The target is primosomal replication protein N from a Burkholderiaceae bacterium: MNQLRIRGKPVAKSALRYTPAGIAVLEASFAHEATVTEAAAERTLTFEFAAIALGAVAQALDREPLGKPMTLEGFIAPRTRRSTRLVMHITEFKITD

The starting antibody Fv, with VH and VL each numbered sequentially: VH: QVQLQQPGAELVKPGASVKLSCKASGYTFTSYYMHWVKQRPGRGLEWIGRIASVIGTTAYNEKFKSKATLTVDKPSSTAYMALSSLTSADSAVYYCARLDIYFLKSELYWGQGTTLTVSS VL: QAVVTQESALTTSPGETVTLTCRSSTGAITEDDDANWVQEKPDHLFTGLIGGTSNRIPGVPARFSGSLIGDKAALTITGGQTEDEAIYFCALDYNAHLVFGGGTKLTVL

Here is the predicted structure of the unmutated complex.
Amino acid sequence: MNQLRIRGKPVAKSALRYTPAGIAVLEASFAHEATVTEAAAERTLTFEFAAIALGAVAQALDREPLGKPMTLEGFIAPRTRRSTRLVMHITEFKITD
Amino acid sequence: QVQLQQPGAELVKPGASVKLSCKASGYTFTSYYMHWVKQRPGRGLEWIGRIASVIGTTAYNEKFKSKATLTVDKPSSTAYMALSSLTSADSAVYYCARLDIYFLKSELYWGQGTTLTVSS
Amino acid sequence: QAVVTQESALTTSPGETVTLTCRSSTGAITEDDDANWVQEKPDHLFTGLIGGTSNRIPGVPARFSGSLIGDKAALTITGGQTEDEAIYFCALDYNAHLVFGGGTKLTVL
């Protein structure tokens, strides 16, 4: 199981690019703020995280205005094959109010 | 083509404040961070901070947190850096830069810099 | 708090290969760090050379390459030219927070 659901606002994005096989690629940075409960204590999280989208999702995300809140779904993976840095791979998103 | 236009020089007195401008053209201003960098003669580069142009969220080098304030004006595609309580140590060249270095395919664009002189 | 350290000066000759290095006080530079290289020529002319440790920026001559060597990031100029005389800065990036090195003055004699 490798499933991630998170809210964020896109604050930066790459130009849309294509793999040699013709798959669209979009990289983006998201601002996240949430209050979570951990070990019976509330904790406020404020951070930015890196994400990538491929294919139709990349094209759809590229058309959206930056700064709007979104709910993102996807999975986490290493940035490159040997990296310990994780990025979110977005497989689906929805604009939130 | 990407251009970042800065005034060439500013002359101010100690204790005053100044607001440096950086007008962007040739790209979608709201899609990228704007970074600010300080260069003193004979001393390398110091990163001051960055601002997300779309929503105005910032990150600062701790050294500059009480010195610099970054803002943007989206309609004019202009980034600003305000520097407060100026001293001779603030005399430097200040660059705005679009540094897409967090993406795997980075692009790097620099303004020509504004020379700030703090002198009585 | 990170300190990024570079050679203060290096000398090379036209046609020679020279390697500039960049080291972090916080530990080895790895593929997880985004080492970047910029060139400064007279009158504050900055040109980006390498992003993401090894990605040559479009329009940069092929003689410039970026890599990791041991614990350091490296900029290699293969077959240096007289116009490569400049100051070269390394910057480490983590989520768009940057730390610059002190710069290496390269002299081409």
């Amino acid at each position: 199981m490798n499933q991630l659901r998170i809210r964020g606002k896109p604050v930066a994005k790459s130009a849309l690019r294509y793999t040699p096989a013709g798959i669209a690629v979009l990289e983006a940075s998201f601002a996240h703020e949430a209050t979570v409960t951990e070990a019976a204590a509330e904790r406020t999280l404020t951070f930015e995280f890196a994400a990538i989208a491929l294919g139709a999702v990349a094209q759809a995300l590229d058309r959206e205005p930056l700064g709007k809140p979104m709910t993102l779904e996807g999975f986490i993976a290493p940035r490159t094959r040997r990296s310990t840095r994780l990025v979110m791979h977005i497989t689906e998103f929805k604009i939130t109010d | 083509q990407v251009q970042l236009q800065q005034p060439g020089a500013e002359l101010v007195k100690p204790g005053a404040s100044v607001k440096l401008s950086c007008k962007a053209s040739g790209y979608t201003f709201t899609s990228y961070y704007m970074h600010w960098v300080k260069q003193r003669p004979g001393r390398g580069l110091e990163w001051i901070g960055r601002i997300a142009s779309v929503i105005g969220t910032t990150a600062y080098n701790e050294k500059f947190k009480s010195k610099a304030t970054l803002t943007v004006d989206k309609p004019s595609s202009t980034a600003y850096m305000a520097l407060s309580s100026l001293t001779s140590a603030d005399s430097a060249v200040y660059y705005c830069a679009r540094l897409d270095i967090y993406f795997l395919k980075s692009e790097l664009y620099w303004g020509q810099g504004t020379t700030l002189t703090v002198s009585s | 708090q990170a300190v990024v350290t570079q050679e203060s000066a290096l000398t090379t000759s036209p046609g020679e290969t020279v390697t500039l290095t960049c080291r972090s006080s916080t530990g080895a530079i790895t593929e997880d760090d985004d080492a970047n290289w910029v060139q400064e020529k007279p009158d504050h002319l900055f040109t980006g050379l390498i992003g993401g440790t090894s990605n040559r920026i479009p329009g940069v001559p092929a003689r410039f390459s970026g890599s990791l060597i041991g614990d350091k990031a490296a900029l290699t100029i293969t077959g240096g030219q007289t116009e490569d005389e400049a100051i070269y800065f390394c910057a480490l990036d983590y989520n768009a927070h940057l730390v610059f090195g002190g710069g290496t003055k390269l002299t081409v004699l």

All structures and binding outcomes here are computed predictions, not measurements.

Does the binder bind the target better with VH lysine 105 to glutamine?

Prediction: Yes, better. VH Lys105 lies against target Arg17, pairing two positive charges. Glutamine keeps that contact and adds hydrogen bonds to Arg17 and the backbone of target Ala15. Trading repulsion for hydrogen bonding probably explains the gain, and this variant becomes the template.

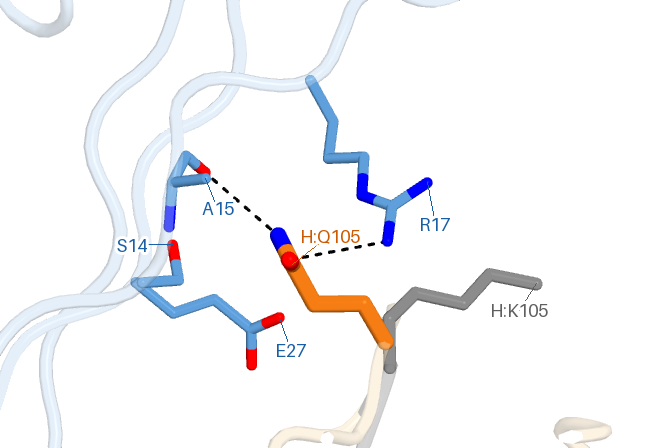
VH lysine 105 to glutamine near target Ala15 and Arg17, with the old side chain gray, the new one orange and target residues blue. The close-ups each come from a single predicted structure, whose polar contacts are dashed; some don't hold up in repeat predictions, and the text doesn't count them.

What happens to affinity with VH threonine 30 to valine, serine 31 to aspartate and threonine 57 to histidine?

Prediction: Affinity holds steady. VH position 30 stays peripheral. VH Asp31 retains the backbone hydrogen bond with target Lys13 and reaches Leu66, while VH His57 loses threonine's hydrogen bond to target Glu48. These effects may be small or may cancel; the template stays.

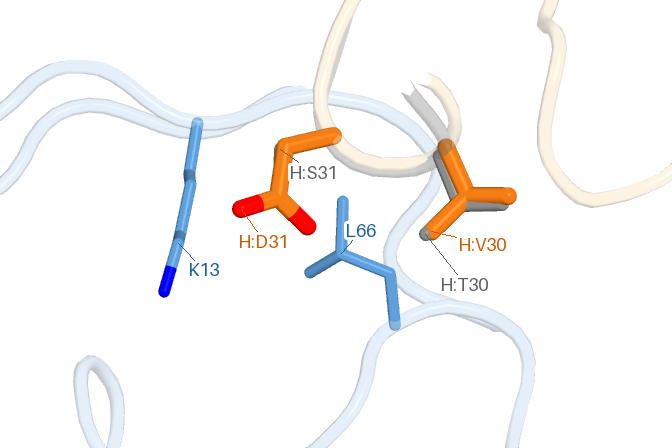
VH serine 31 to aspartate and threonine 30 to valine, with target Lys13 and Leu66.

Does binding survive VH tyrosine 33 to asparagine intact?

Prediction: No, it weakens greatly. VH Tyr33 rests on target Val11, Ala12, Ser29 and Glu48, and hydrogen-bonds to Glu48. With asparagine, the binder cannot be placed reliably. A short amide presumably cannot replace the ring's surface and the hydroxyl's reach, so tyrosine stays.

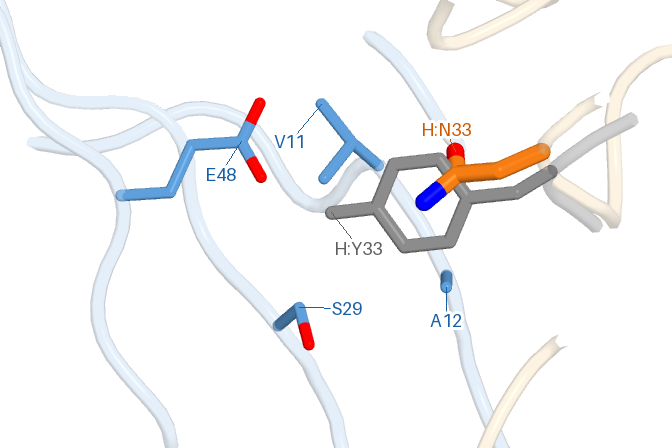
VH tyrosine 33 to asparagine, with target Val11, Ala12, Ser29 and Glu48.

Do VH tyrosine 33 to histidine and threonine 57 to lysine leave binding better or worse than the template's?

Prediction: Worse. VH His33 retains only target Ala12, and VH Lys57 meets target Ala31. Both hydrogen bonds to target Glu48 disappear, along with some packing by VH Leu104 and Gln105. The smaller ring is a likely cause, though not isolated here. Neither replacement is kept.

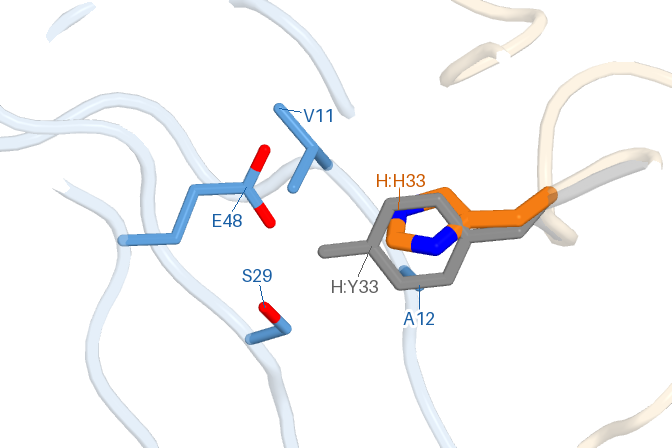
VH tyrosine 33 to histidine, with target Val11, Ala12, Ser29 and Glu48.

Tighter or looser binding after VH serine 31 to threonine?

Prediction: Neither, really. Threonine adds contact with target Lys13 and Leu66 without evident benefit. The hydrogen bond to Lys13 joins two backbones, which may explain why the side chain matters little. The template keeps serine.

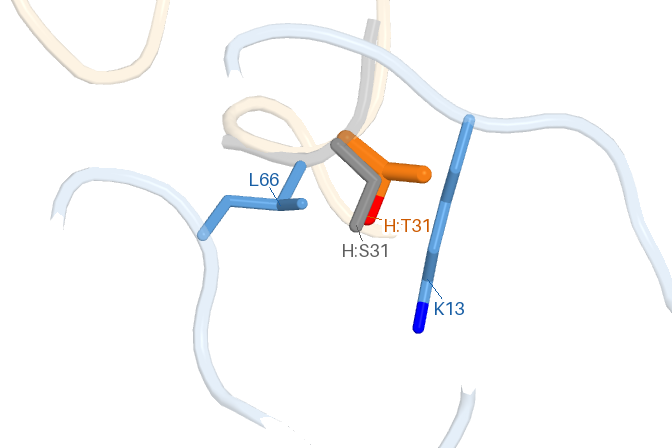
VH serine 31 to threonine, with target Lys13 and Leu66.

Does the binder bind better with VH valine 54 to alanine, VH tyrosine 102 to glycine and VL aspartate 32 to glutamate?

Prediction: No, far worse. VH Ala54 loses target Val11 and Gly67. VH Gly102 gives up packing against target Lys13, Ser14 and Glu27, plus a hydrogen bond, and may loosen the loop. The longer VL Glu32 no longer bonds to target Ser83. Any of these losses could contribute, and the variant is dropped.

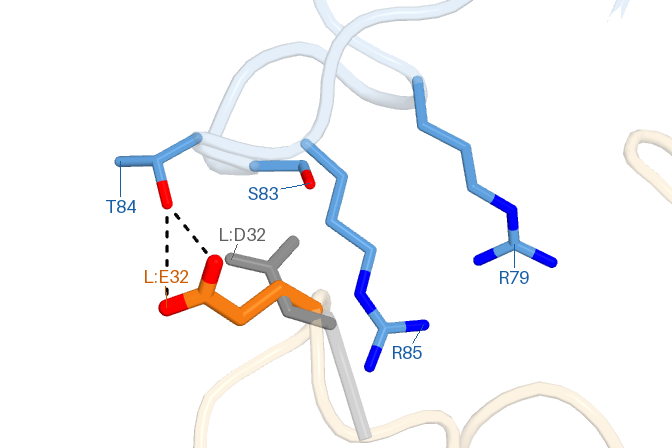
VL aspartate 32 to glutamate, with target Ser83, Thr84 and Arg85.

What happens to affinity when VH tyrosine 32 to tryptophan and VL aspartate 32 to threonine are introduced?

Prediction: Affinity falls sharply. No dependable model of the complex emerges. In the template, VH Tyr32 only grazes the target, whereas VL Asp32 hydrogen-bonds with target Ser83, Thr84 and Arg85. Threonine may disrupt that network, or tryptophan may be too bulky. Neither is kept.

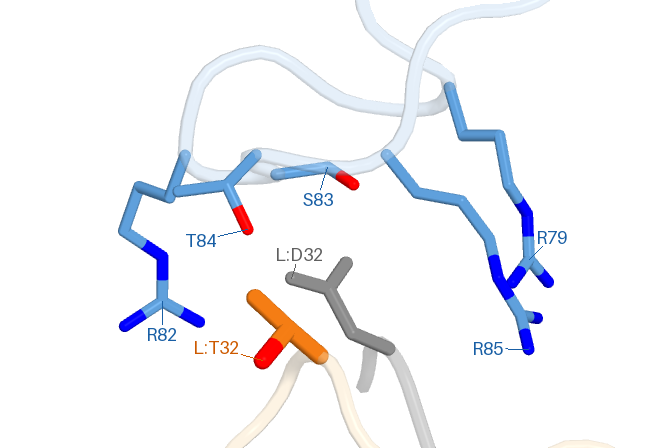
VL aspartate 32 to threonine, laid onto the earlier design's pose beside target Ser83, Thr84 and Arg85.

Does binding survive VH tyrosine 102 to tryptophan, VH phenylalanine 103 to isoleucine and VL alanine 35 to proline?

Prediction: Yes, and it improves. VH Trp102 loses tyrosine's hydrogen bond to the target Lys13 backbone but covers Ala12 and Ala28 as well as Lys13, Ser14 and Glu27. VH Ile103 keeps its backbone bond to target Glu27 and its contact with Arg79, exchanging packing on Thr80 for Glu27. VL position 35 makes no lasting contact. The broader ring plausibly outweighs the lost hydrogen bonds, including those from VH Thr57 to target Glu48 and VH Gln105 to target Ala15, but its share is uncertain. All three replacements enter the template.

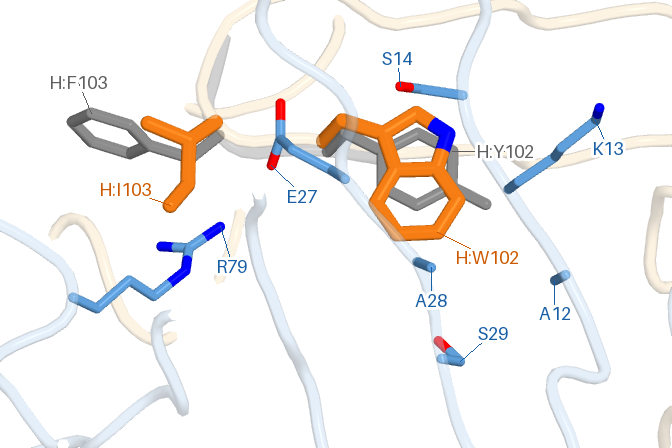
VH tyrosine 102 to tryptophan and phenylalanine 103 to isoleucine, with target Ala12, Lys13, Ser14, Glu27, Ala28 and Arg79.

Is binding better or worse than the template's with VH tyrosine 32 to histidine and VL leucine 98 to isoleucine?

Prediction: Better. VH position 32 still only brushes target Val11, Ala12 and Lys13, and VL position 98 remains off the interface, so their contacts do not explain the gain. A salt bridge appears between VH Glu107 and target Arg17, suggesting an indirect effect. Both replacements are carried forward.

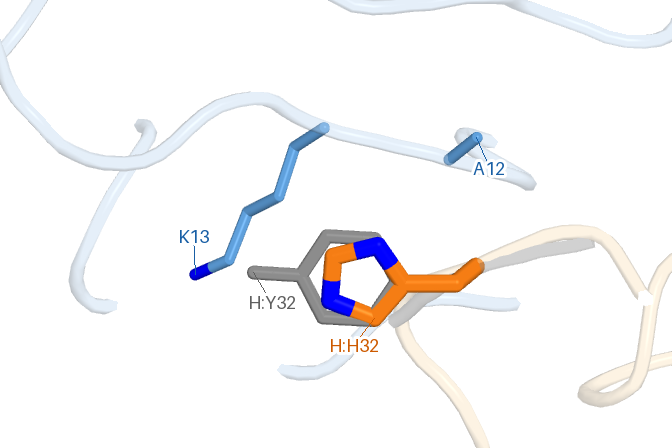
VH tyrosine 32 to histidine, with target Ala12 and Lys13.

Tighter or looser binding after VH arginine 50 to methionine and isoleucine 55 to leucine?

Prediction: Looser. Neutral methionine forfeits the salt bridge from VH Arg50 to target Glu48, while VH Leu55 keeps target Val11 and adds Lys9. The lost charge pair may be responsible, but so may leucine's different shape. The template is unchanged.

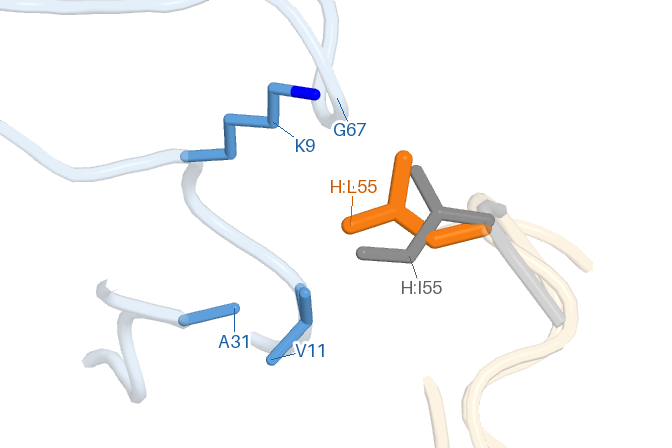
VH isoleucine 55 to leucine, with target Lys9 and Val11.

Does the binder bind better with VH arginine 50 to asparagine, VH threonine 57 to tyrosine and VL tyrosine 94 to histidine?

Prediction: No, about the same. The salt bridge to target Glu48 goes again, but VH Tyr57 settles against target Ala31, and VL Glu31 gains a hydrogen bond to target Thr80. VL position 94 has no stable contact. The bridge therefore seems dispensable or compensated for here. The template stands.

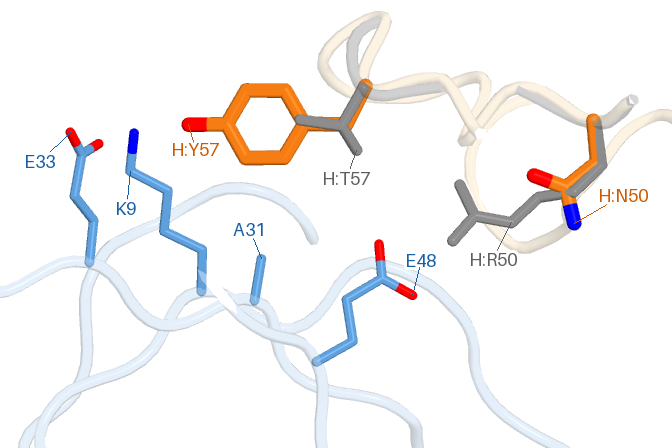
VH threonine 57 to tyrosine and arginine 50 to asparagine, with target Ala31 and Glu48.

What happens to affinity with VH serine 31 to aspartate, alanine 52 to phenylalanine and glutamate 107 to aspartate?

Prediction: Affinity falls steeply. VH Asp31 was tolerated earlier, and VH Asp107 still pairs with target Arg17. VH Phe52 spreads beyond target Val11 onto Ala12 and Glu48, while VH Tyr33 loses target Val11, Ser29 and its hydrogen bond to Glu48. The new ring probably crowds the tyrosine aside. The variant is discarded.

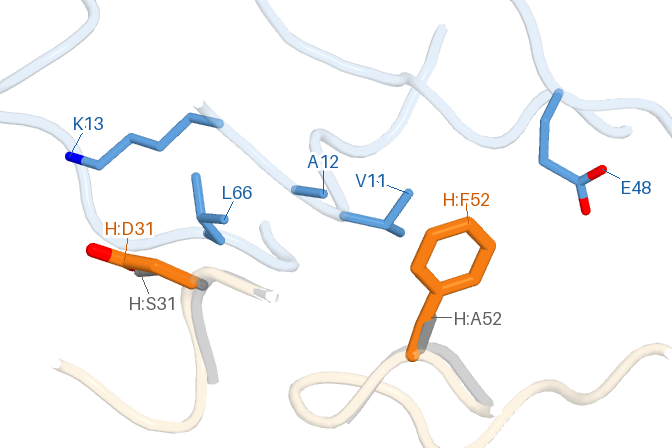
VH serine 31 to aspartate and alanine 52 to phenylalanine, with target Val11, Ala12, Lys13 and Glu48.

Does binding withstand VH isoleucine 103 to aspartate, VH glutamate 107 to glutamine and VL aspartate 32 to tyrosine?

Prediction: No, it weakens greatly. VH Asp103 gains a salt bridge with target Arg79 but sits near the like-charged Glu27. VH Gln107 loses the bridge to target Arg17. VL Tyr32 loses hydrogen bonds to target Ser83 and Thr84, and VL Asp34 its bridge to target Arg85. Several penalties probably add up, and nothing is kept.

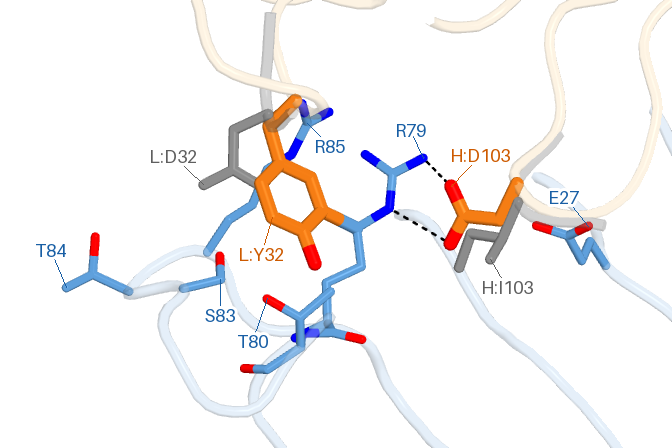
VL aspartate 32 to tyrosine and VH isoleucine 103 to aspartate, with target Glu27, Arg79, Ser83 and Arg85.

Does VH isoleucine 103 to threonine leave binding better or worse than the template's?

Prediction: Neither; binding looks about equal. Threonine preserves the backbone bond to target Glu27 and the contact with Arg79. It swaps packing against Glu27 for another hydrogen bond, apparently an even trade. Isoleucine stays.

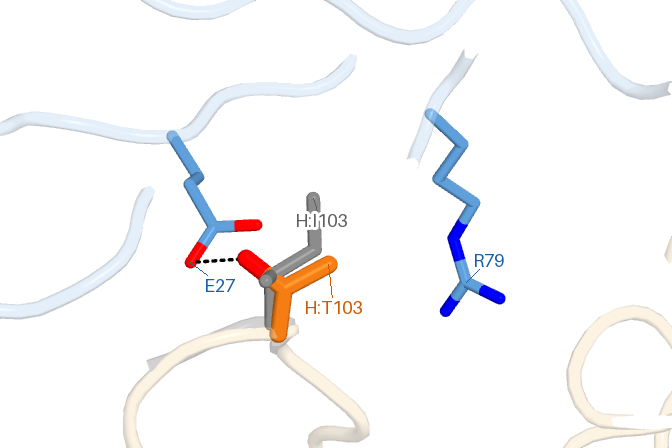
VH isoleucine 103 to threonine, with target Glu27 and Arg79.

Tighter or looser binding after VH serine 31 to glutamine, VL glutamate 31 to aspartate and VL tyrosine 94 to glutamate?

Prediction: Neither, really. VH Gln31 and VL Asp31 keep their backbone bonds to target Lys13 and Arg79, respectively, and VL position 94 stays uninvolved. Added contact with target Leu66 and a salt bridge from VL Asp93 to target Arg85 bring no clear advantage, so the template remains.

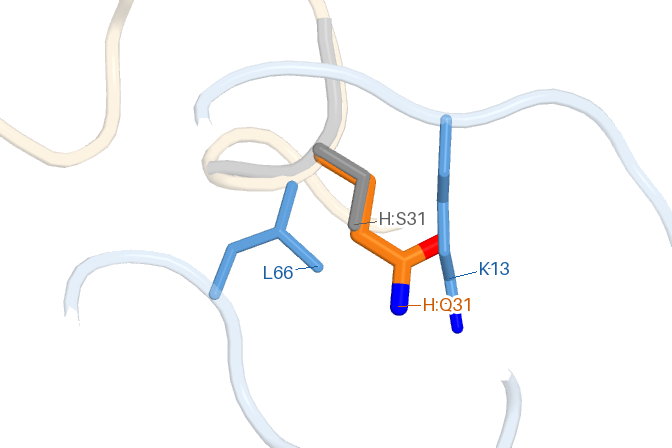
VH serine 31 to glutamine, with target Lys13 and Leu66.

The best design, predicted to bind far better than the start, carries VH His32, Trp102, Ile103 and Gln105 with VL Pro35 and Ile98: VH: QVQLQQPGAELVKPGASVKLSCKASGYTFTSHYMHWVKQRPGRGLEWIGRIASVIGTTAYNEKFKSKATLTVDKPSSTAYMALSSLTSADSAVYYCARLDIWILQSELYWGQGTTLTVSS VL: QAVVTQESALTTSPGETVTLTCRSSTGAITEDDDPNWVQEKPDHLFTGLIGGTSNRIPGVPARFSGSLIGDKAALTITGGQTEDEAIYFCALDYNAHIVFGGGTKLTVL

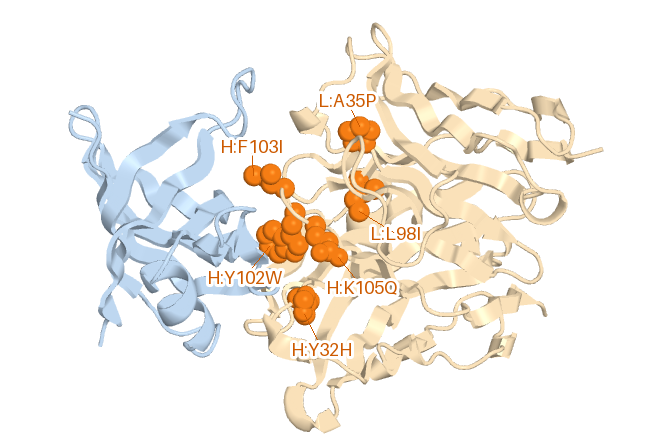
The final complex, with the target pale blue, the binder pale orange and side chains that differ from the start as orange spheres.

The predictions favor two aromatic anchors: VH Tyr33 against target Val11, Ala12, Ser29 and Glu48, and VH Trp102 across target residues 12 to 14, 27 and 28. Around target Val11, they favor a small VH Ala52 with hydrophobic Val54 and Ile55. Target Glu27 takes backbone hydrogen bonds from VH positions 103 and 104, with isoleucine or threonine serving at 103. The target's arginines appear to suit polar or acidic partners: VH Gln105 and Glu107 for Arg17, and VL Asp32 and Asp34 for the loop from Arg79 to Arg85. VH position 31 is permissive, and VH Arg50 is worth keeping, though apparently not essential.

For predicted affinity, avoid shrinking VH Tyr33 or placing lysine at VH 105. Variants with several replacements also warn, less conclusively, against bulk at VH 52, glycine at VH 102, an acid at VH 103 and replacing VL Asp32.